# Side-chain changes in a minibinder against a bacterial carrier domain

The site on this target, a bacterial carrier domain-containing protein, combines exposed aliphatic and aromatic side chains with several carboxylates. A binder must cover the nonpolar surface while leaving the acidic groups either solvated or paired. All structures and effects on binding described here come from a prediction model, not from laboratory measurement.

Target sequence: MSLETIQNLIIETLKEYNQELESKELENPTINTRLYGASSALDSLGLVYVIGDLEDRIYKNFHKSIVLADERAMSQKTSPFRSVETLANYIQNLLEE

Starting design, a 90-residue helical minibinder: SEEVELKKIVTMAKLLRAAKEEPDNPEVVSTITKLKEAIHKGELTNEEIKAAIKDLIATAEGLGNKKMASDLKGALKVQKGLIAEERANQ

Each mutant is made from the running best, initially the starting design, and compared with it. All changes are in the binder.

## R17L+K77R

Binder Arg17, in helix 1, forms a salt bridge with target Glu55 and lies against target Val67; binder Lys77, in helix 4, pairs with target Glu71. Were the binder to take on R17L+K77R, the predicted result would be a large loss of binding. No reliable complex emerges, and this mutant alone cannot show which change is responsible.

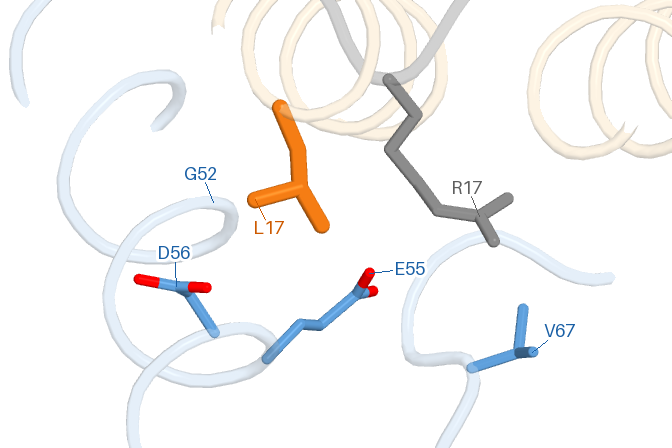
R17L is shown with the old side chain gray, the new one orange, and target Gly52, Glu55, Asp56 and Val67 blue. Dashes in these pictures mark polar contacts in a single prediction; some don't hold up in repeat predictions, and the text doesn't count them.

## R17L

Here the arginine facing target Glu55 and Val67 is replaced on its own. The computed affinity of R17L, set against the running best, comes out far behind. The binder again has no dependable placement, so this change suffices for the loss, probably because leucine offers the carboxylate no partner.

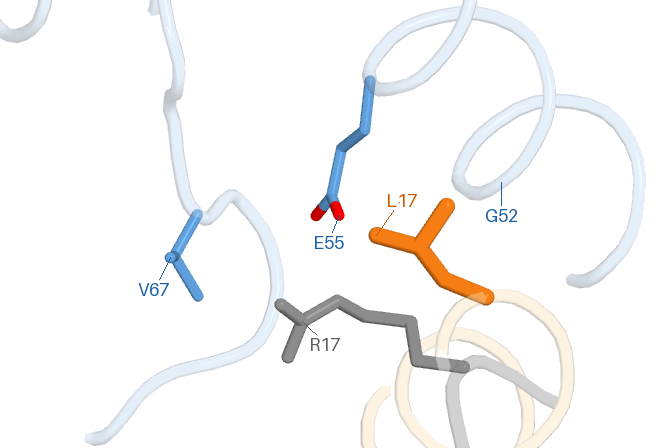
R17L appears beside target Gly52, Glu55 and Val67.

## L6F

Binder Leu6, in helix 1, sits among target Tyr36, Met74 and Phe81, with a backbone hydrogen bond to the tyrosine. L6F gives a predicted loss of affinity. Phenylalanine keeps these contacts and adds target Ala73 and Ser79, while binder Val78 shifts from target Met74 to Glu71. The ring may crowd its neighbours, though the contacts do not clearly explain the loss.

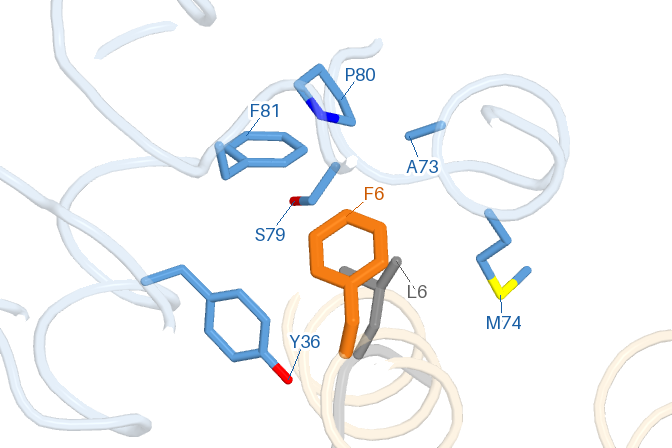
L6F is shown among target Tyr36, Ala73, Met74, Ser79 and Phe81.

## E2L

Binder Glu2, early in helix 1, rests on target Tyr36 and hydrogen-bonds to it through the backbone. Carrying E2L, the binder is expected to attach about as firmly as before, and the change is not kept. Leucine makes no lasting contact, suggesting that this position contributes little.

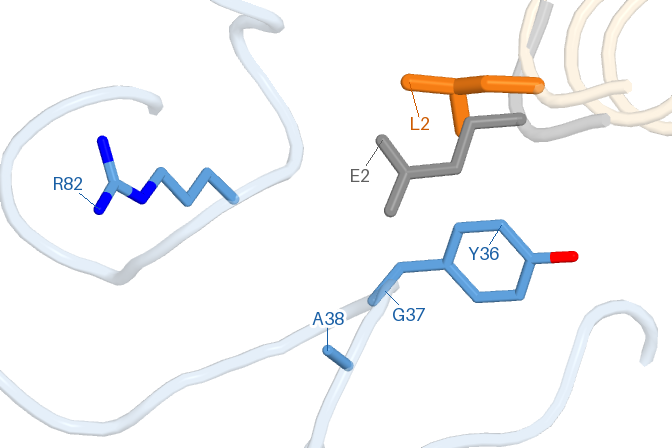
E2L is shown near target Tyr36, Gly37, Ala38 and Arg82.

## I9R+H40D

Binder Ile9, in helix 1, nestles against target Tyr36, Ser44, Leu47 and Val48; binder His40, in helix 2, touches target Leu45. When introduced, I9R+H40D severely impairs modelled binding. No bound arrangement is predicted with confidence. Both changes bring charge to largely nonpolar surface, and either could be costly.

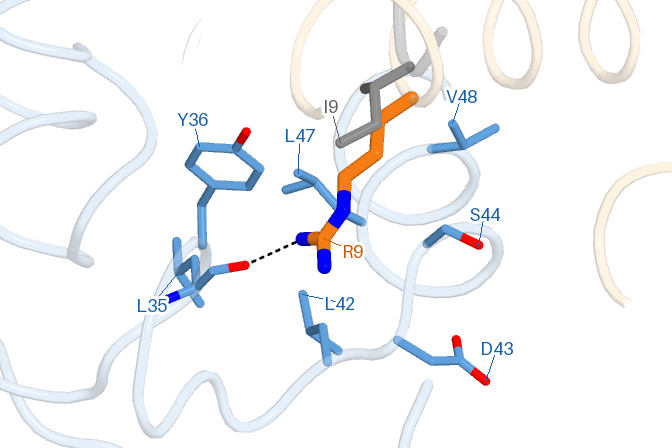
I9R is shown with nearby target residues, including Tyr36, Ser44, Leu47 and Val48.

## E5N+I9S

Binder Glu5, in helix 1, touches target Tyr36 and hydrogen-bonds to target Ser44, both also contacted by binder Ile9. Were the binder to adopt E5N+I9S, predicted binding would fall sharply. The binder's position becomes uncertain. Serine probably leaves the hydrophobic patch uncovered, although E5N may contribute.

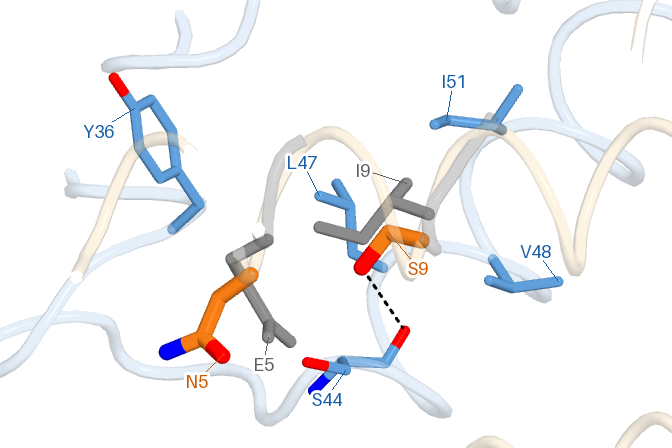
I9S and E5N appear with target Tyr36, Ser44, Leu47, Val48 and Ile51.

## L6G

This change removes the side chain lying among target Tyr36, Met74 and Phe81. The modelled affinity of L6G falls behind the running best. Glycine keeps only the backbone hydrogen bond, and other contacts lapse, including that of binder Ile9 with target Leu47. Lost packing and glycine's low helix propensity are both plausible causes.

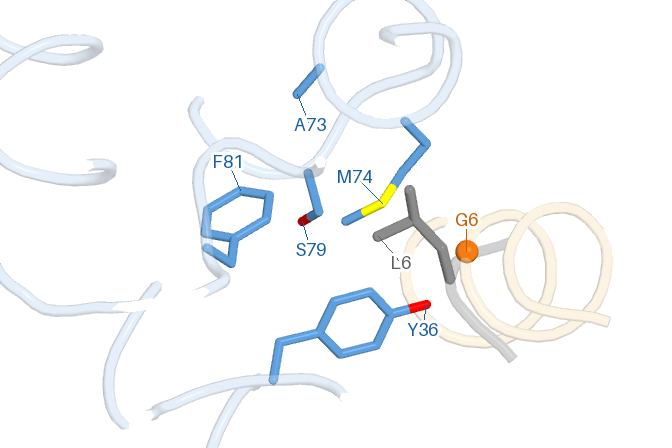
L6G is shown among target Tyr36, Ala73, Met74, Ser79 and Phe81.

## E2F+M12F+R17V

Along helix 1, binder Glu2 touches target Tyr36, binder Met12 touches target Val48, and binder Arg17 pairs with target Glu55. E2F+M12F+R17V yields a predicted drop in affinity. Binder Phe2 spreads over target Tyr36, Gly37 and Ala38, and binder Phe12 stays on target Val48, but binder Val17 only grazes the glutamate. The complex can evidently be modelled without the salt bridge, though the added packing seems not to repay its loss.

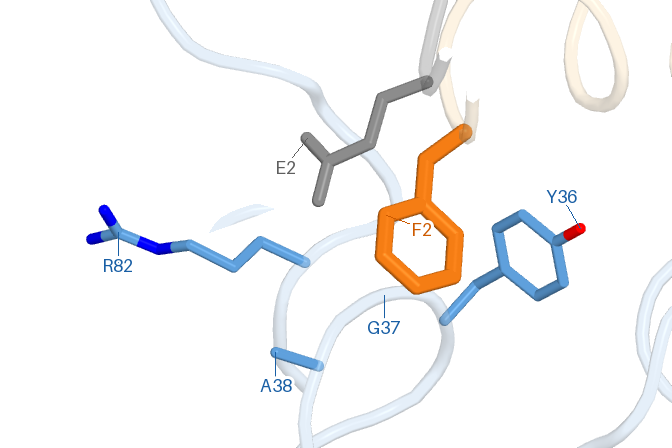
E2F appears beside target Tyr36, Gly37, Ala38 and Arg82.

## L6Y+K7L+M12L

Binder Leu6 and its neighbour Lys7 both contact target Met74, while binder Met12 lies on target Val48. Carrying L6Y+K7L+M12L, the binder is expected to attach less firmly. Binder Tyr6 hydrogen-bonds to target Ser79 but abandons the leucine's partners. Binder Leu7 stays on the methionine, and binder Leu12 merely brushes target Ser44 and Val48. Poorer nonpolar packing is a likely cause, with no single change isolated.

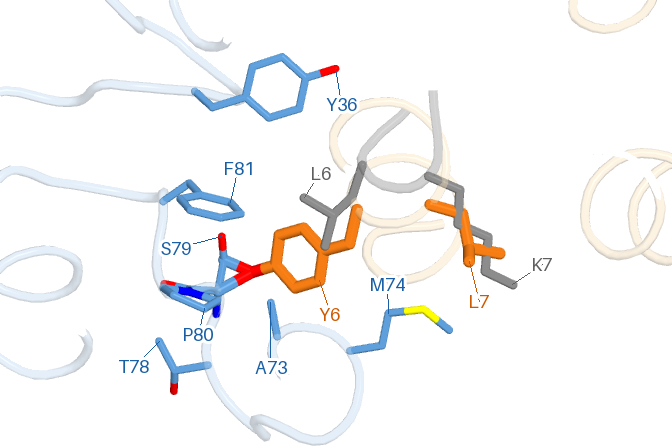
L6Y and K7L are shown with target residues including Tyr36, Met74, Ser79 and Phe81.

## V10T+R17K+A60G

Binder Val10, in helix 1, meets target Ala69, Asp70 and Met74; binder Arg17 pairs with target Glu55; binder Ala60, in helix 3, has no stable target contact. Introducing V10T+R17K+A60G greatly weakens computed binding. No trustworthy complex remains to inspect. Threonine's polarity, lysine's shorter reach and glycine's flexibility could each play a part.

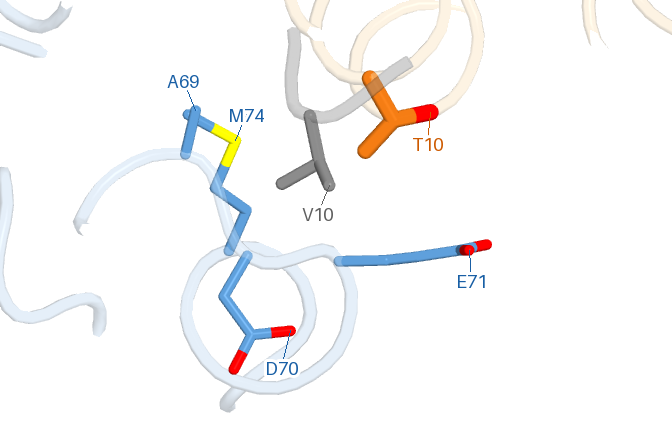
V10T is shown with target Ala69, Asp70, Glu71 and Met74.

## I9W+A13T+K20Y

In helix 1, binder Ile9 covers the patch around target Leu47, and binder Ala13 lightly touches target Val48 and Ala69. Binder Lys20 pairs with target Asp56 and hydrogen-bonds to the backbone of target Gly52. Were the binder to take on I9W+A13T+K20Y, a large loss of binding would be expected. Its docking is unresolved; added bulk and the lost salt bridge are both candidate causes.

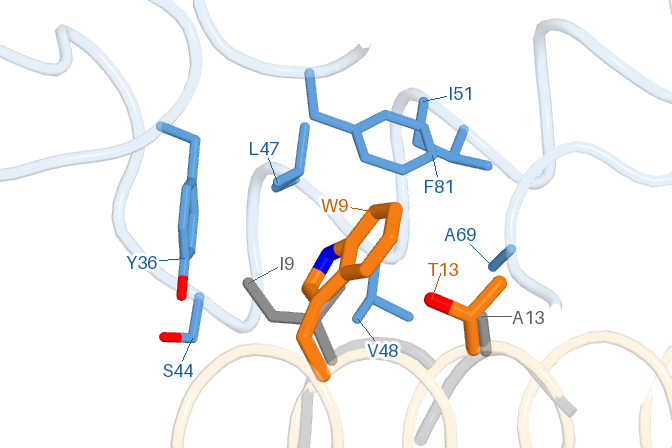
I9W and A13T appear with target residues including Tyr36, Leu47, Val48 and Ala69.

## H40S

Binder His40 leans on target Leu45. The predicted affinity of H40S comes out roughly even with the running best, which remains the starting design. Serine scarcely reaches the leucine, so the histidine's packing appears dispensable.

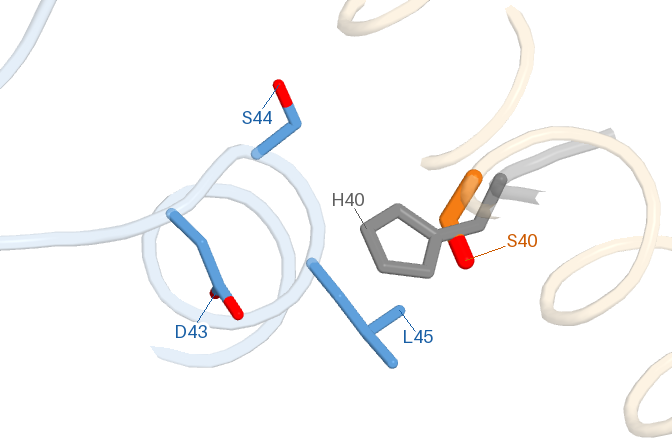
H40S is shown beside target Asp43, Ser44 and Leu45.

## K14F

Binder Lys14, in helix 1, lies against target Asp70 without forming a salt bridge. K14F gives a predicted gain in affinity and becomes the running best. Phenylalanine keeps that contact, and binder Arg17 gains a hydrogen bond to the backbone of target Ala69. The ring may help seat the helix against this loop, at no cost in ion pairs.

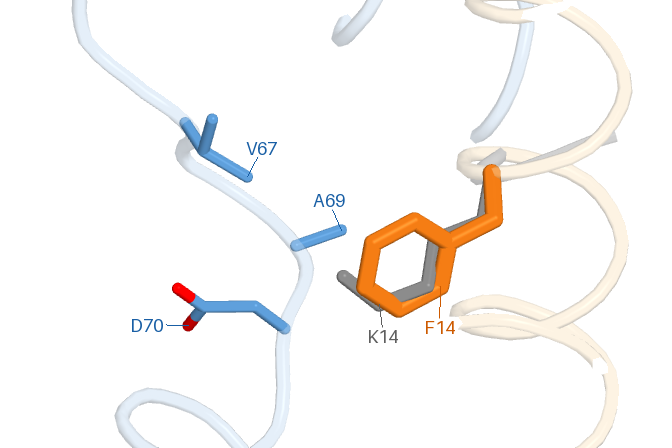
K14F is shown with target Val67, Ala69 and Asp70.

## K36Q+K54E

In the running best, binder Lys36, in helix 2, rests on target Tyr49, while binder Lys54, in helix 3, makes no persistent target contact. Carrying K36Q+K54E, the binder is predicted to attach far more firmly, and both changes are kept. Binder Gln36 lies on target Leu45, binder His40 gains contact with target Ser44, and binder Glu54 stays off the interface. Removing charge beside nonpolar surface may help, as may altered electrostatics within the binder, but the two changes are not separated.

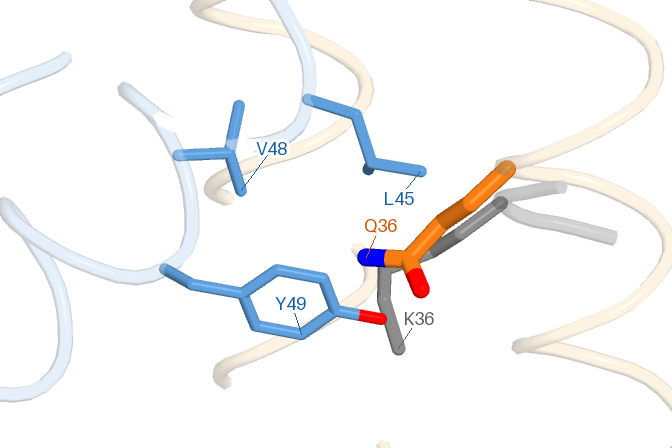
K36Q appears beside target Leu45, Val48 and Tyr49.

## Q36M+V78I+Q79N

Binder Gln36 touches target Leu45; in helix 4, binder Val78 touches target Met74, and binder Gln79 has no regular target partner. When introduced, Q36M+V78I+Q79N improves modelled binding, and all three changes are carried forward. Binder Met36 spans target Leu45 and Tyr49, binder Ile78 reaches target Glu71 as well as Met74, and binder Asn79 remains unengaged. Broader packing is the likely reason, though no one change can be credited.

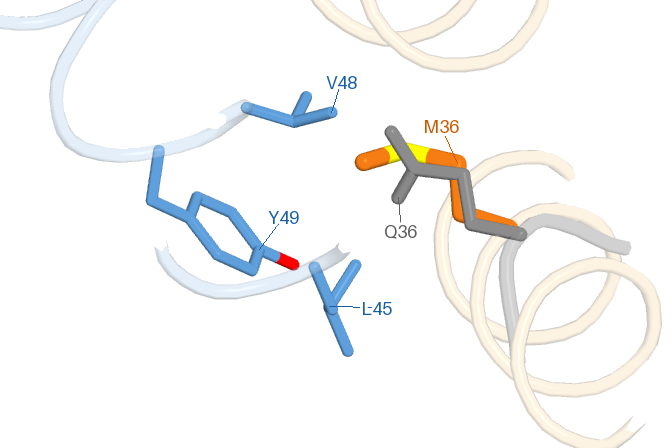
Q36M is shown with target Leu45, Val48 and Tyr49.

## L6K+L16V

Binder Leu6 still sits among target Tyr36, Met74 and Phe81, and binder Leu16, further along helix 1, covers target Val48 and Tyr49. Were the binder to adopt L6K+L16V, predicted binding would decline, so neither change is kept. Binder Val16 retains both partners. Binder Lys6 touches target Met74 and hydrogen-bonds to its backbone but loses both aromatic rings, which probably outweighs a new salt bridge between binder Lys20 and target Asp53.

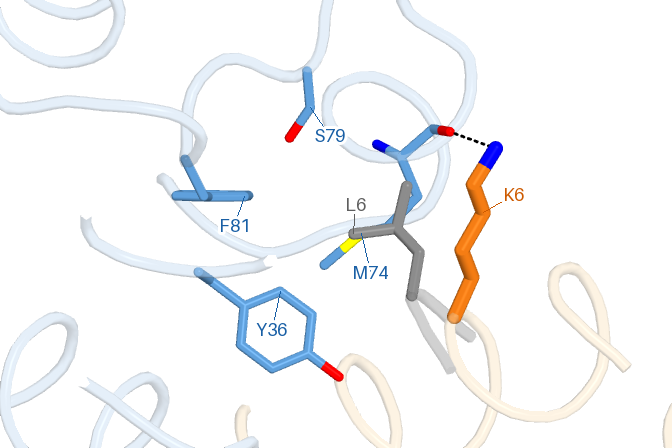
L6K is shown among target Tyr36, Met74, Ser79 and Phe81.

## K14F+K36M+K54E+V78I+Q79N

The best design overall carries these five changes from the start. It is predicted to bind far better than the starting design, with a confidently modelled interface.

Final sequence: SEEVELKKIVTMAFLLRAAKEEPDNPEVVSTITKLMEAIHKGELTNEEIKAAIEDLIATAEGLGNKKMASDLKGALKINKGLIAEERANQ

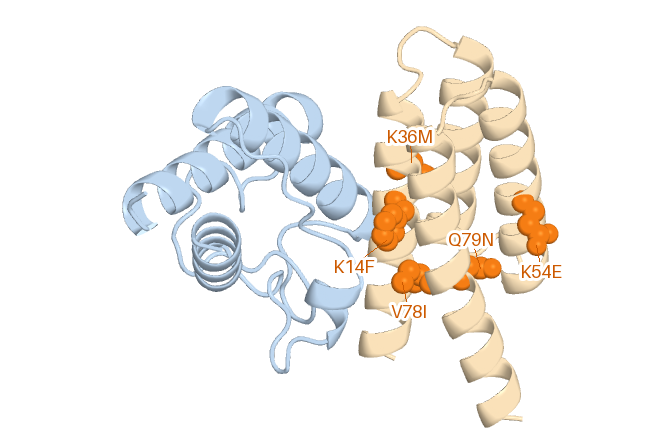
The final complex shows the target in pale blue and the binder in pale orange, with side chains that differ from the start as orange spheres.

## What the predictions favor

The predictions favor a first helix with a nonpolar centre: binder Leu6 among target Tyr36, Met74 and Phe81, binder Ile9 over target Leu47 and Val48, and binder Val10, Met12 and Leu16 alongside. Basic residues meet the surrounding acids, with binder Arg17, Lys20 and Lys77 pairing with target Glu55, Asp56 and Glu71, respectively. Of these three, only the arginine is tested alone.

Phenylalanine is favored over lysine at binder position 14. Binder Met36 and Ile78 extend the packing, although their support comes from combined changes, as does that for binder Glu54 and Asn79. Binder positions 2 and 40 tolerate the single changes tried.

The predictions disfavor an aliphatic residue at binder position 17, and either an aromatic ring or glycine at position 6. Charged, small polar or very bulky residues at position 9 also look risky, though each is tried only alongside other changes. Added contacts do not reliably raise predicted affinity; the size and polarity of each side chain need to suit the surface it covers.